A nanobody against the Microvirgula DUF5666 domain-containing protein

The starting design is a nanobody (VHH) that lays its three CDR loops against the strands of a DUF5666 domain-containing protein from Microvirgula, with CDR2 also reaching a target loop. All structures and binding effects here are computed, and none has been measured.

Target sequence: MLLIAALAGGLALPAQALPPPQAGQLLNVGADAVVAVRLDAVRRDGPSWTIWATVDEVFRAPLRRGDVIQISGFGGDRAPQVGARLVVALERRGAWWSLPSQDQAFPDSPALRAALRRG

Starting nanobody: QVQLVESGGGLVQAGGSLRLSCAASGSIRGYLRVGWYRQAPGKQRELVAAIYGRGSTTYADSVKGRFTISRDNAKNTVYLQMNSLKPGDTAVYYCNLMFPRRRSLTEYWGQGTQVTVSS

This is the structural model for those sequences.
Amino acid sequence: MLLIAALAGGLALPAQALPPPQAGQLLNVGADAVVAVRLDAVRRDGPSWTIWATVDEVFRAPLRRGDVIQISGFGGDRAPQVGARLVVALERRGAWWSLPSQDQAFPDSPALRAALRRG
Amino acid sequence: QVQLVESGGGLVQAGGSLRLSCAASGSIRGYLRVGWYRQAPGKQRELVAAIYGRGSTTYADSVKGRFTISRDNAKNTVYLQMNSLKPGDTAVYYCNLMFPRRRSLTEYWGQGTQVTVSS
Repeated sequence: MLLIAALAGGLALPAQALPPPQAGQLLNVGADAVVAVRLDAVRRDGPSWTIWATVDEVFRAPLRRGDVIQISGFGGDRAPQVGARLVVALERRGAWWSLPSQDQAFPDSPALRAALRRG
Repeated sequence: QVQLVESGGGLVQAGGSLRLSCAASGSIRGYLRVGWYRQAPGKQRELVAAIYGRGSTTYADSVKGRFTISRDNAKNTVYLQMNSLKPGDTAVYYCNLMFPRRRSLTEYWGQGTQVTVSS
């Protein structure tokens, strides 16, 4: 479904978000898991951050809502914020997960989740 | 401060079973994760099994179906039931407690208990 905001003749139509392109990026990278999570804890791990997060919704993976998972490979100078909600595409690393690229983590949003549920 | 005491290690024949215990010196309510790690001579320490405060568990692929992590909250104790032991399970086993703080993660380690599996 492709929707474009339109303004015509002084009557504003409600802007409708296009399906977020991030949904395709997350689903098409061949990830072992695509999940929405809420961050519980963080630890600096050399040049990157490791997080522990609770799964809020599963779009792809042998995971369940409520699972807590460990994810390595978050970049950036600032710690990821505890309580933040993200949608991520992850690689499995035995008993934990990794984020292969910062382009595989996005802020959670209703539009993104809806697009991921549709596949 | 929390002290962790591991017990239950020893010598066992292949195919046998052992139950490790990790007893905490006081309440650990609010913990993020209790994990069992192992380290064999010449190898890196590896996470074997973990139980999260919210109840989920995870296992290394090499022990799935053979090892079970569980807890008794009243005793502030976490257990590792190890069945169908193999010589490759020979290692020092360490208990690790992760406790969340406002902006960091505090880890506590036990002293370790030796498990030796003879053929």

Numbering runs sequentially along each chain rather than by an antibody scheme. Binder L32, Y52, M98 and L105 gather around the target's W52 (the shared number 52 is a coincidence). Nearby, binder R33, R54, S56 and T58 make hydrogen bonds, and binder E107 and D61 form salt bridges with target R43 and R92, respectively. Each mutant carries one swap made on the parent, meaning the best design so far.

1. L to F at position 105 changes a CDR3 leucine that rests against target R43 and W52. Predicted affinity following the swap turns out far lower, and the starting design remains the parent. The mutant has no reliable placement on the target, so its contacts are unknown. A larger, rigid ring may not fit where the leucine does.

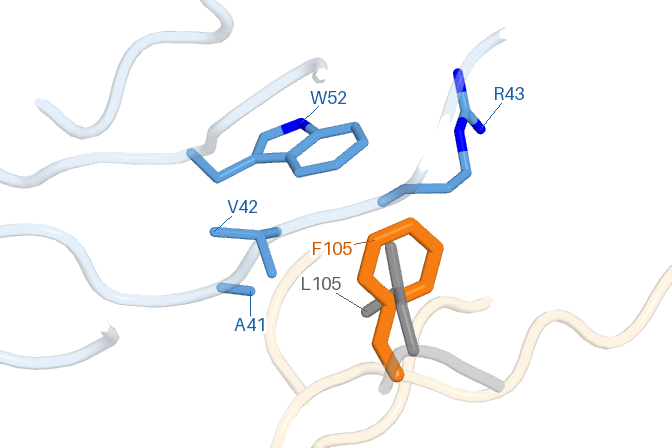
L to F at position 105, laid onto the parent's pose, with the old side chain gray, the new one orange and target A41, V42, R43 and W52 blue. Here and below, any dashes link polar atoms that lie close in one sampled model; the description keeps to bonds found in a majority of the models.

2. T to G at position 58 removes a CDR2 side chain that hydrogen-bonds to the backbone of target A95. The mutant is expected to bind far less avidly than the parent. No dependable binding mode emerges. Glycine has no hydroxyl to offer the target loop, and its flexibility may also loosen this end of CDR2.

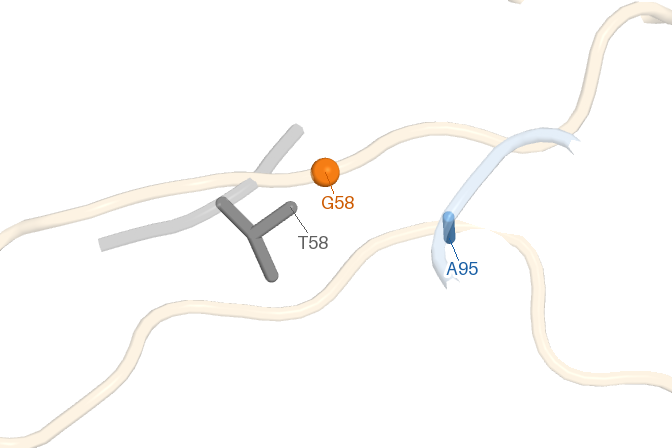
T to G at position 58, beside target A95.

3. Y to L at position 52 replaces the CDR2 tyrosine lying against target W52 and V68. When leucine is introduced, the modelled complex is much weaker. Its geometry is uncertain, but since leucine is also hydrophobic, the site probably needs something more particular, such as the reach and flat face of the ring.

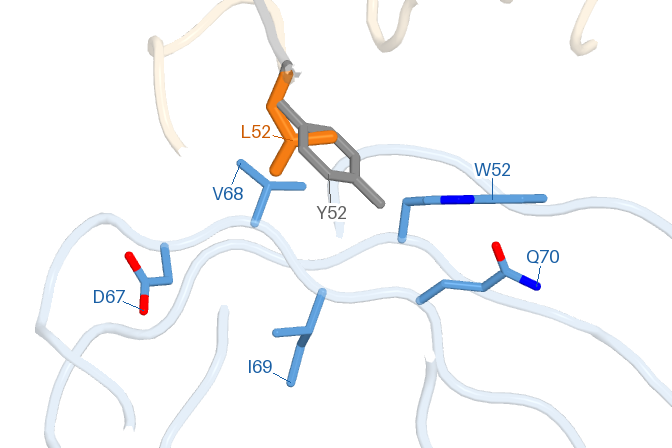
Y to L at position 52, laid onto the parent's pose near target W52, V68 and Q70.

4. E to H at position 107 alters the CDR3 glutamate that pairs with target R43. Computed affinity after this swap is far lower. The nanobody cannot be placed with confidence. Histidine is mostly neutral at physiological pH, so the likely cost is the negative charge that complemented the arginine.

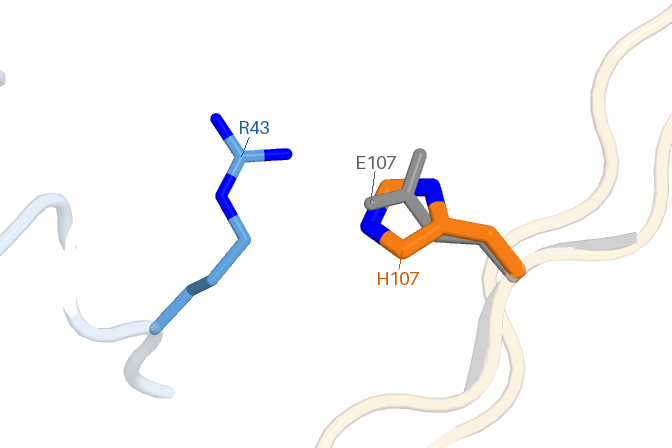
E to H at position 107, overlaid on the parent's pose with target R43.

5. S to R at position 56 changes a CDR2 serine that touches target D67 and hydrogen-bonds to the backbone of target V68. The mutant is predicted to bind much less avidly than the parent. The arginine still touches D67 and forms a salt bridge with it, but comes close to the positive target R64. The bond to V68 disappears, as does binder R54's packing there. Those losses and the repulsion seem to outweigh the new charge pair.

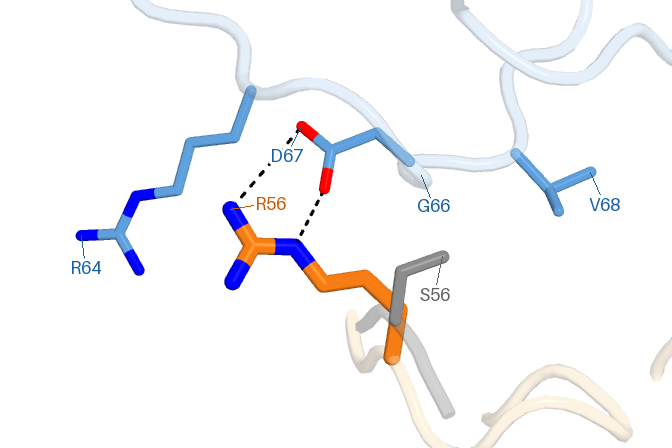
S to R at position 56, among target R64, G66, D67 and V68.

6. R to H at position 33 shortens the CDR1 residue that hydrogen-bonds to target Q70. With histidine in place, the predicted complex is far weaker. There is no trustworthy arrangement to inspect. Histidine can make hydrogen bonds too, but it plausibly cannot span the distance that arginine covers.

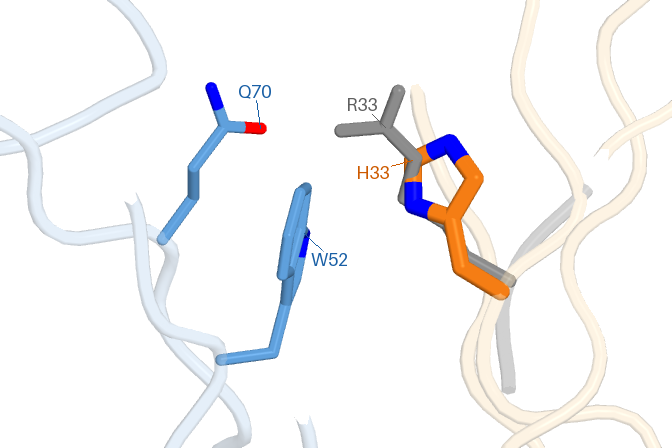
R to H at position 33, with target W52 and Q70.

7. T to N at position 58 puts an amide in place of the threonine bonded to the backbone of target A95. Modelled affinity turns out lower. Asparagine leans on A95 without making that bond, and binder S56 stops packing against target D67. Polarity alone appears insufficient, perhaps because threonine holds its hydroxyl at just the distance the backbone requires.

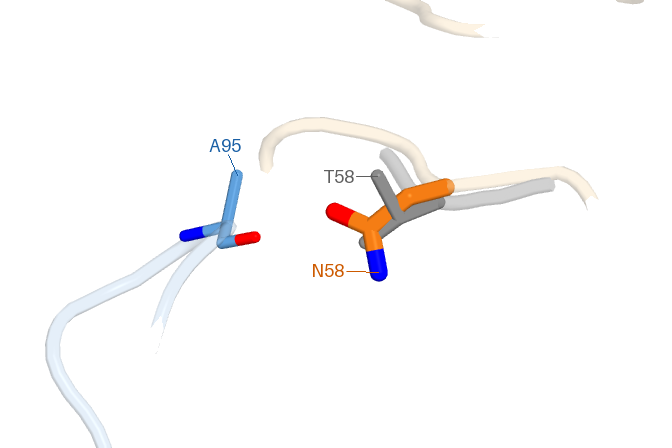
T to N at position 58, next to target A95.

8. Y to K at position 52 exchanges the ring that meets target W52 and V68 for a flexible, positive side chain. This mutant is expected to bind far less avidly than the parent. Its position on the target is unresolved. Lysine probably offers too little packing surface while bringing a charge to a nonpolar patch.

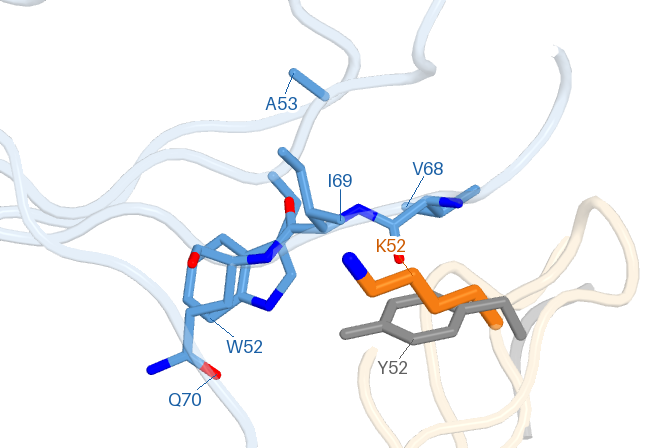
Y to K at position 52, superimposed on the parent's pose near target W52, V68 and Q70.

9. S to N at position 56 modestly enlarges the serine that contacts target D67 and the V68 backbone. When asparagine is introduced, the computed complex is much tighter, and this mutant becomes the parent. N56 keeps the serine's contacts, and the differences lie elsewhere. Binder T58 now packs against target A95 and binder Y59 gains a backbone-to-backbone hydrogen bond with it, while binder R54 gives up its bond to target T54. Unlike arginine, the short neutral amide preserves the link to V68, and it may let CDR2 settle closer to the A95 loop.

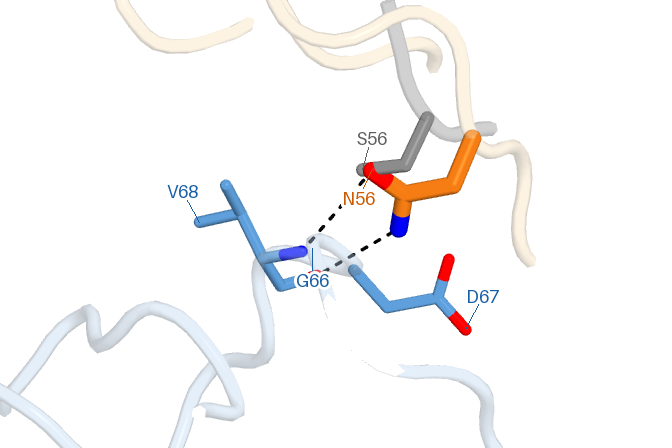
S to N at position 56, with target G66, D67 and V68.

10. T to N at position 58 is now made alongside N56, in a parent whose threonine both bonds to and packs against target A95. Predicted affinity following the swap is lower, so threonine stays. Asparagine retains the packing but loses the hydrogen bond, and the salt bridge from binder D61 to target R92 also goes. The A95 bond is lost in both backgrounds, which makes it the likeliest common cause.

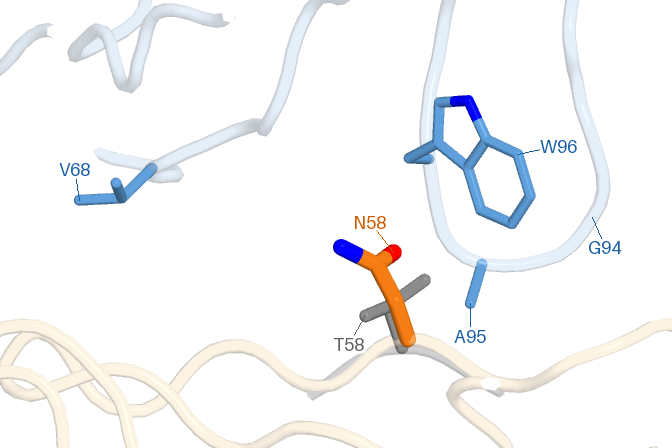
T to N at position 58, with target V68, G94, A95 and W96.

11. L to K at position 32 replaces a CDR1 leucine that sits against target W52. The mutant is predicted to bind far less avidly than the parent. No convincing complex is found. A charged amine at this nonpolar contact would probably have to shed water without gaining enough in return.

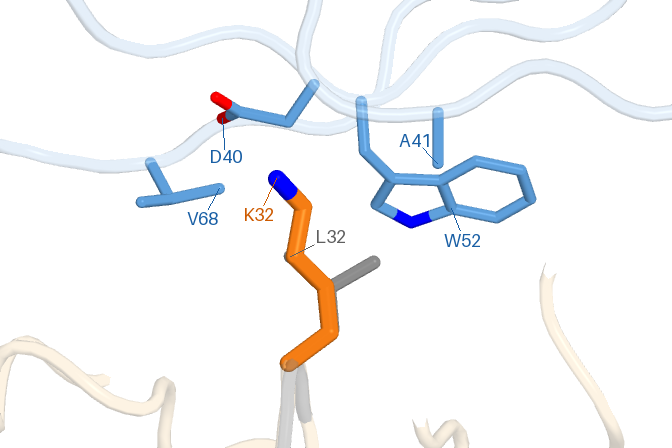
L to K at position 32, laid onto the parent's pose near target D40, A41, W52 and V68.

12. L to G at position 32 strips away the same side chain from its contact with target W52. With glycine there, the modelled complex is much weaker. The binding mode is again uncertain. Glycine adds no charge, so the simplest reading of both swaps is that the leucine's hydrophobic bulk matters in itself.

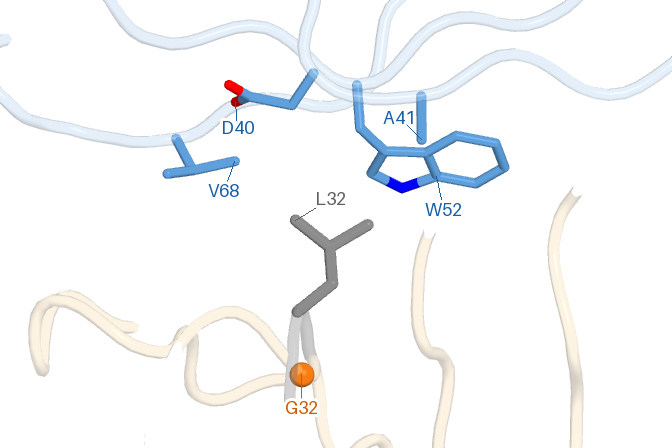
L to G at position 32, overlaid on the parent's pose with target D40, A41, W52 and V68.

13. M to P at position 98 changes a methionine early in CDR3 that also touches target W52. Computed affinity turns out far lower. The contacts cannot be read with any certainty. Proline lacks methionine's reach, restricts the backbone and removes an amide hydrogen, so either lost packing or a distorted CDR3 could be responsible.

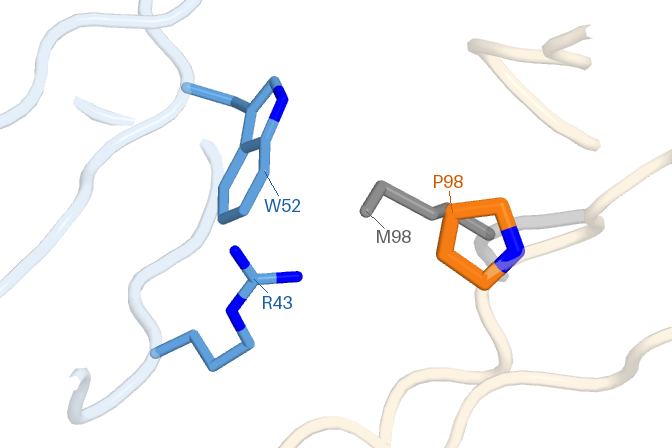
M to P at position 98, laid onto the parent's pose beside target R43 and W52.

14. E to P at position 107 replaces the salt-bridge partner of target R43. The mutant is expected to bind much less avidly than the parent. It finds no well-defined seat on the target. Proline may strain the backbone, but histidine fares badly here too, and the missing negative charge would account for both.

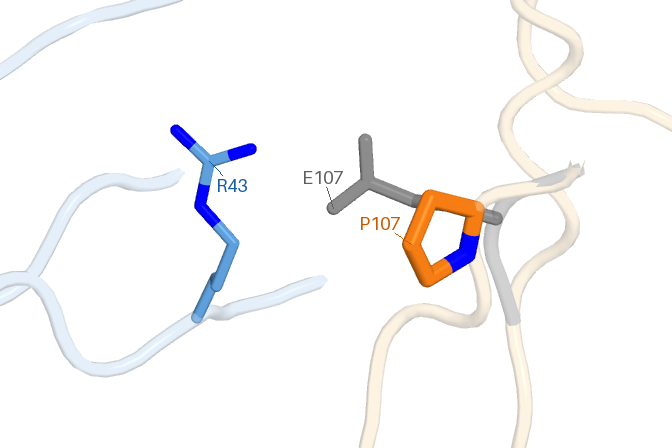
E to P at position 107, superimposed on the parent's pose with target R43.

15. G to R at position 30 adds a long, positive side chain at a CDR1 site with no persistent target contact. When arginine is introduced, the predicted complex is tighter, and the mutant, carrying both R30 and N56, becomes the parent. R30 makes no lasting contact either, so the interface does not explain the gain. Replacing a flexible glycine might steady CDR1, but that is conjecture.

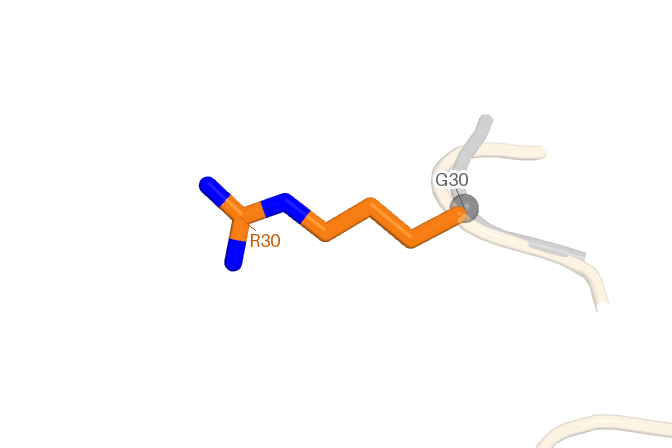
G to R at position 30, with no target residue near enough to be drawn.

16. Y to E at position 52 puts a carboxylate where the tyrosine meets target W52 and V68. Modelled affinity after the swap is far lower. No reliable orientation emerges. Glutamate does poorly just as lysine does, which suggests that losing the ring matters more than the sign of the charge.

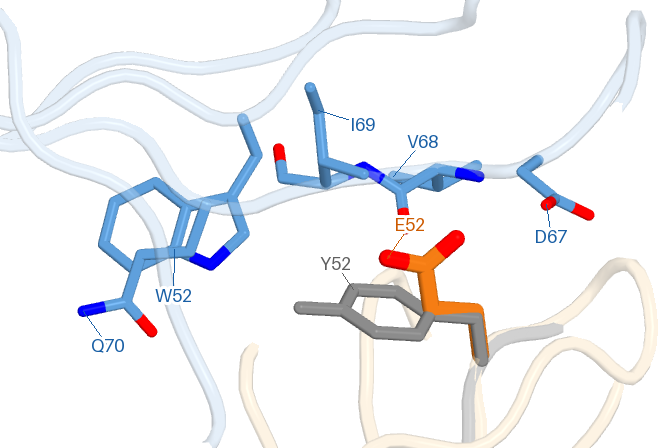
Y to E at position 52, laid onto the parent's pose near target W52, D67 and V68.

17. Y to R at position 52 sets a flat but charged group in place of the ring against target W52 and V68. This mutant is predicted to bind far less avidly than the parent. Its placement is too uncertain to assign contacts. Arginine can stack on tryptophan in other settings, but here it apparently cannot reproduce the tyrosine's fit.

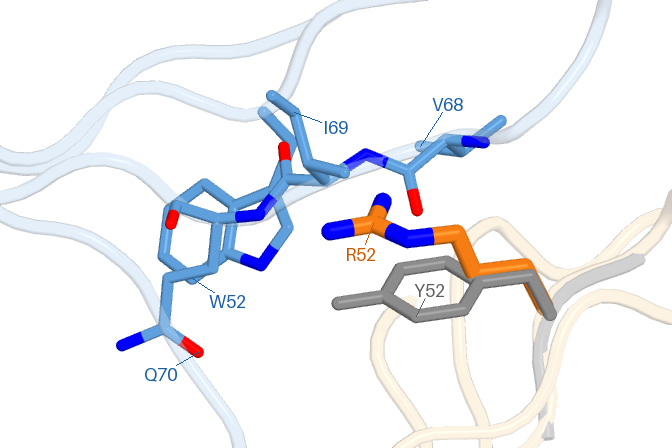
Y to R at position 52, overlaid on the parent's pose near target W52, V68 and Q70.

18. S to D at position 104 adds a negative charge at a CDR3 serine that only grazes target V42. With aspartate introduced, the computed complex is about as tight as before, and the parent is kept. The aspartate likewise just brushes V42, so this position probably lies too near the rim for the swap to matter.

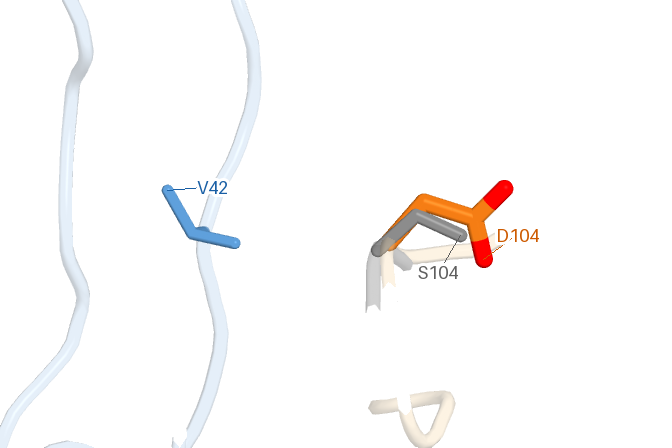
S to D at position 104, beside target V42.

The best design overall carries S to N at position 56 and G to R at position 30. It is predicted to bind far better than the starting design, and its interface is modelled with confidence.

Final nanobody: QVQLVESGGGLVQAGGSLRLSCAASGSIRRYLRVGWYRQAPGKQRELVAAIYGRGNTTYADSVKGRFTISRDNAKNTVYLQMNSLKPGDTAVYYCNLMFPRRRSLTEYWGQGTQVTVSS

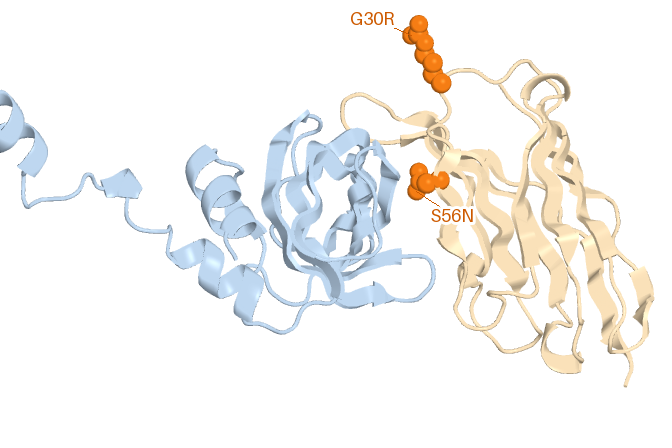
The whole final complex, with the target pale blue, the binder pale orange and the changed side chains R30 and N56 as orange spheres.

The predictions favor a binder that surrounds target W52 with well-fitted hydrophobic side chains: leucine at 32, tyrosine at 52, methionine at 98 and leucine at 105. Shape appears to count as well as hydrophobicity, since even leucine at 52 and phenylalanine at 105 are strongly disfavored. Charges at 32 or 52, glycine at 32 and proline at 98 are also best avoided.

Around that patch, the predictions favor polar groups of particular reach and charge. These are arginine at 33 for target Q70, glutamate at 107 for target R43, and threonine at 58 for the backbone of target A95. At 56, asparagine is preferred to serine and keeps the bond to the target's V68 backbone, whereas arginine is disfavored despite its salt bridge. In the final model, binder L47 and Y59 also meet target A95, binder R54 lies against target G66 and V68, and binder D61 pairs with target R92, which has the like-charged binder K64 close by. None of these five binder positions is varied, so their importance is untested.

At the edges, arginine at 30 is favored for reasons the contacts do not reveal, and position 104 accepts serine or aspartate. Overall, the predictions favor keeping the packing around target W52, the charge pair with R43 and the bonds to the V68 and A95 backbones, and avoiding new contacts that come at their expense.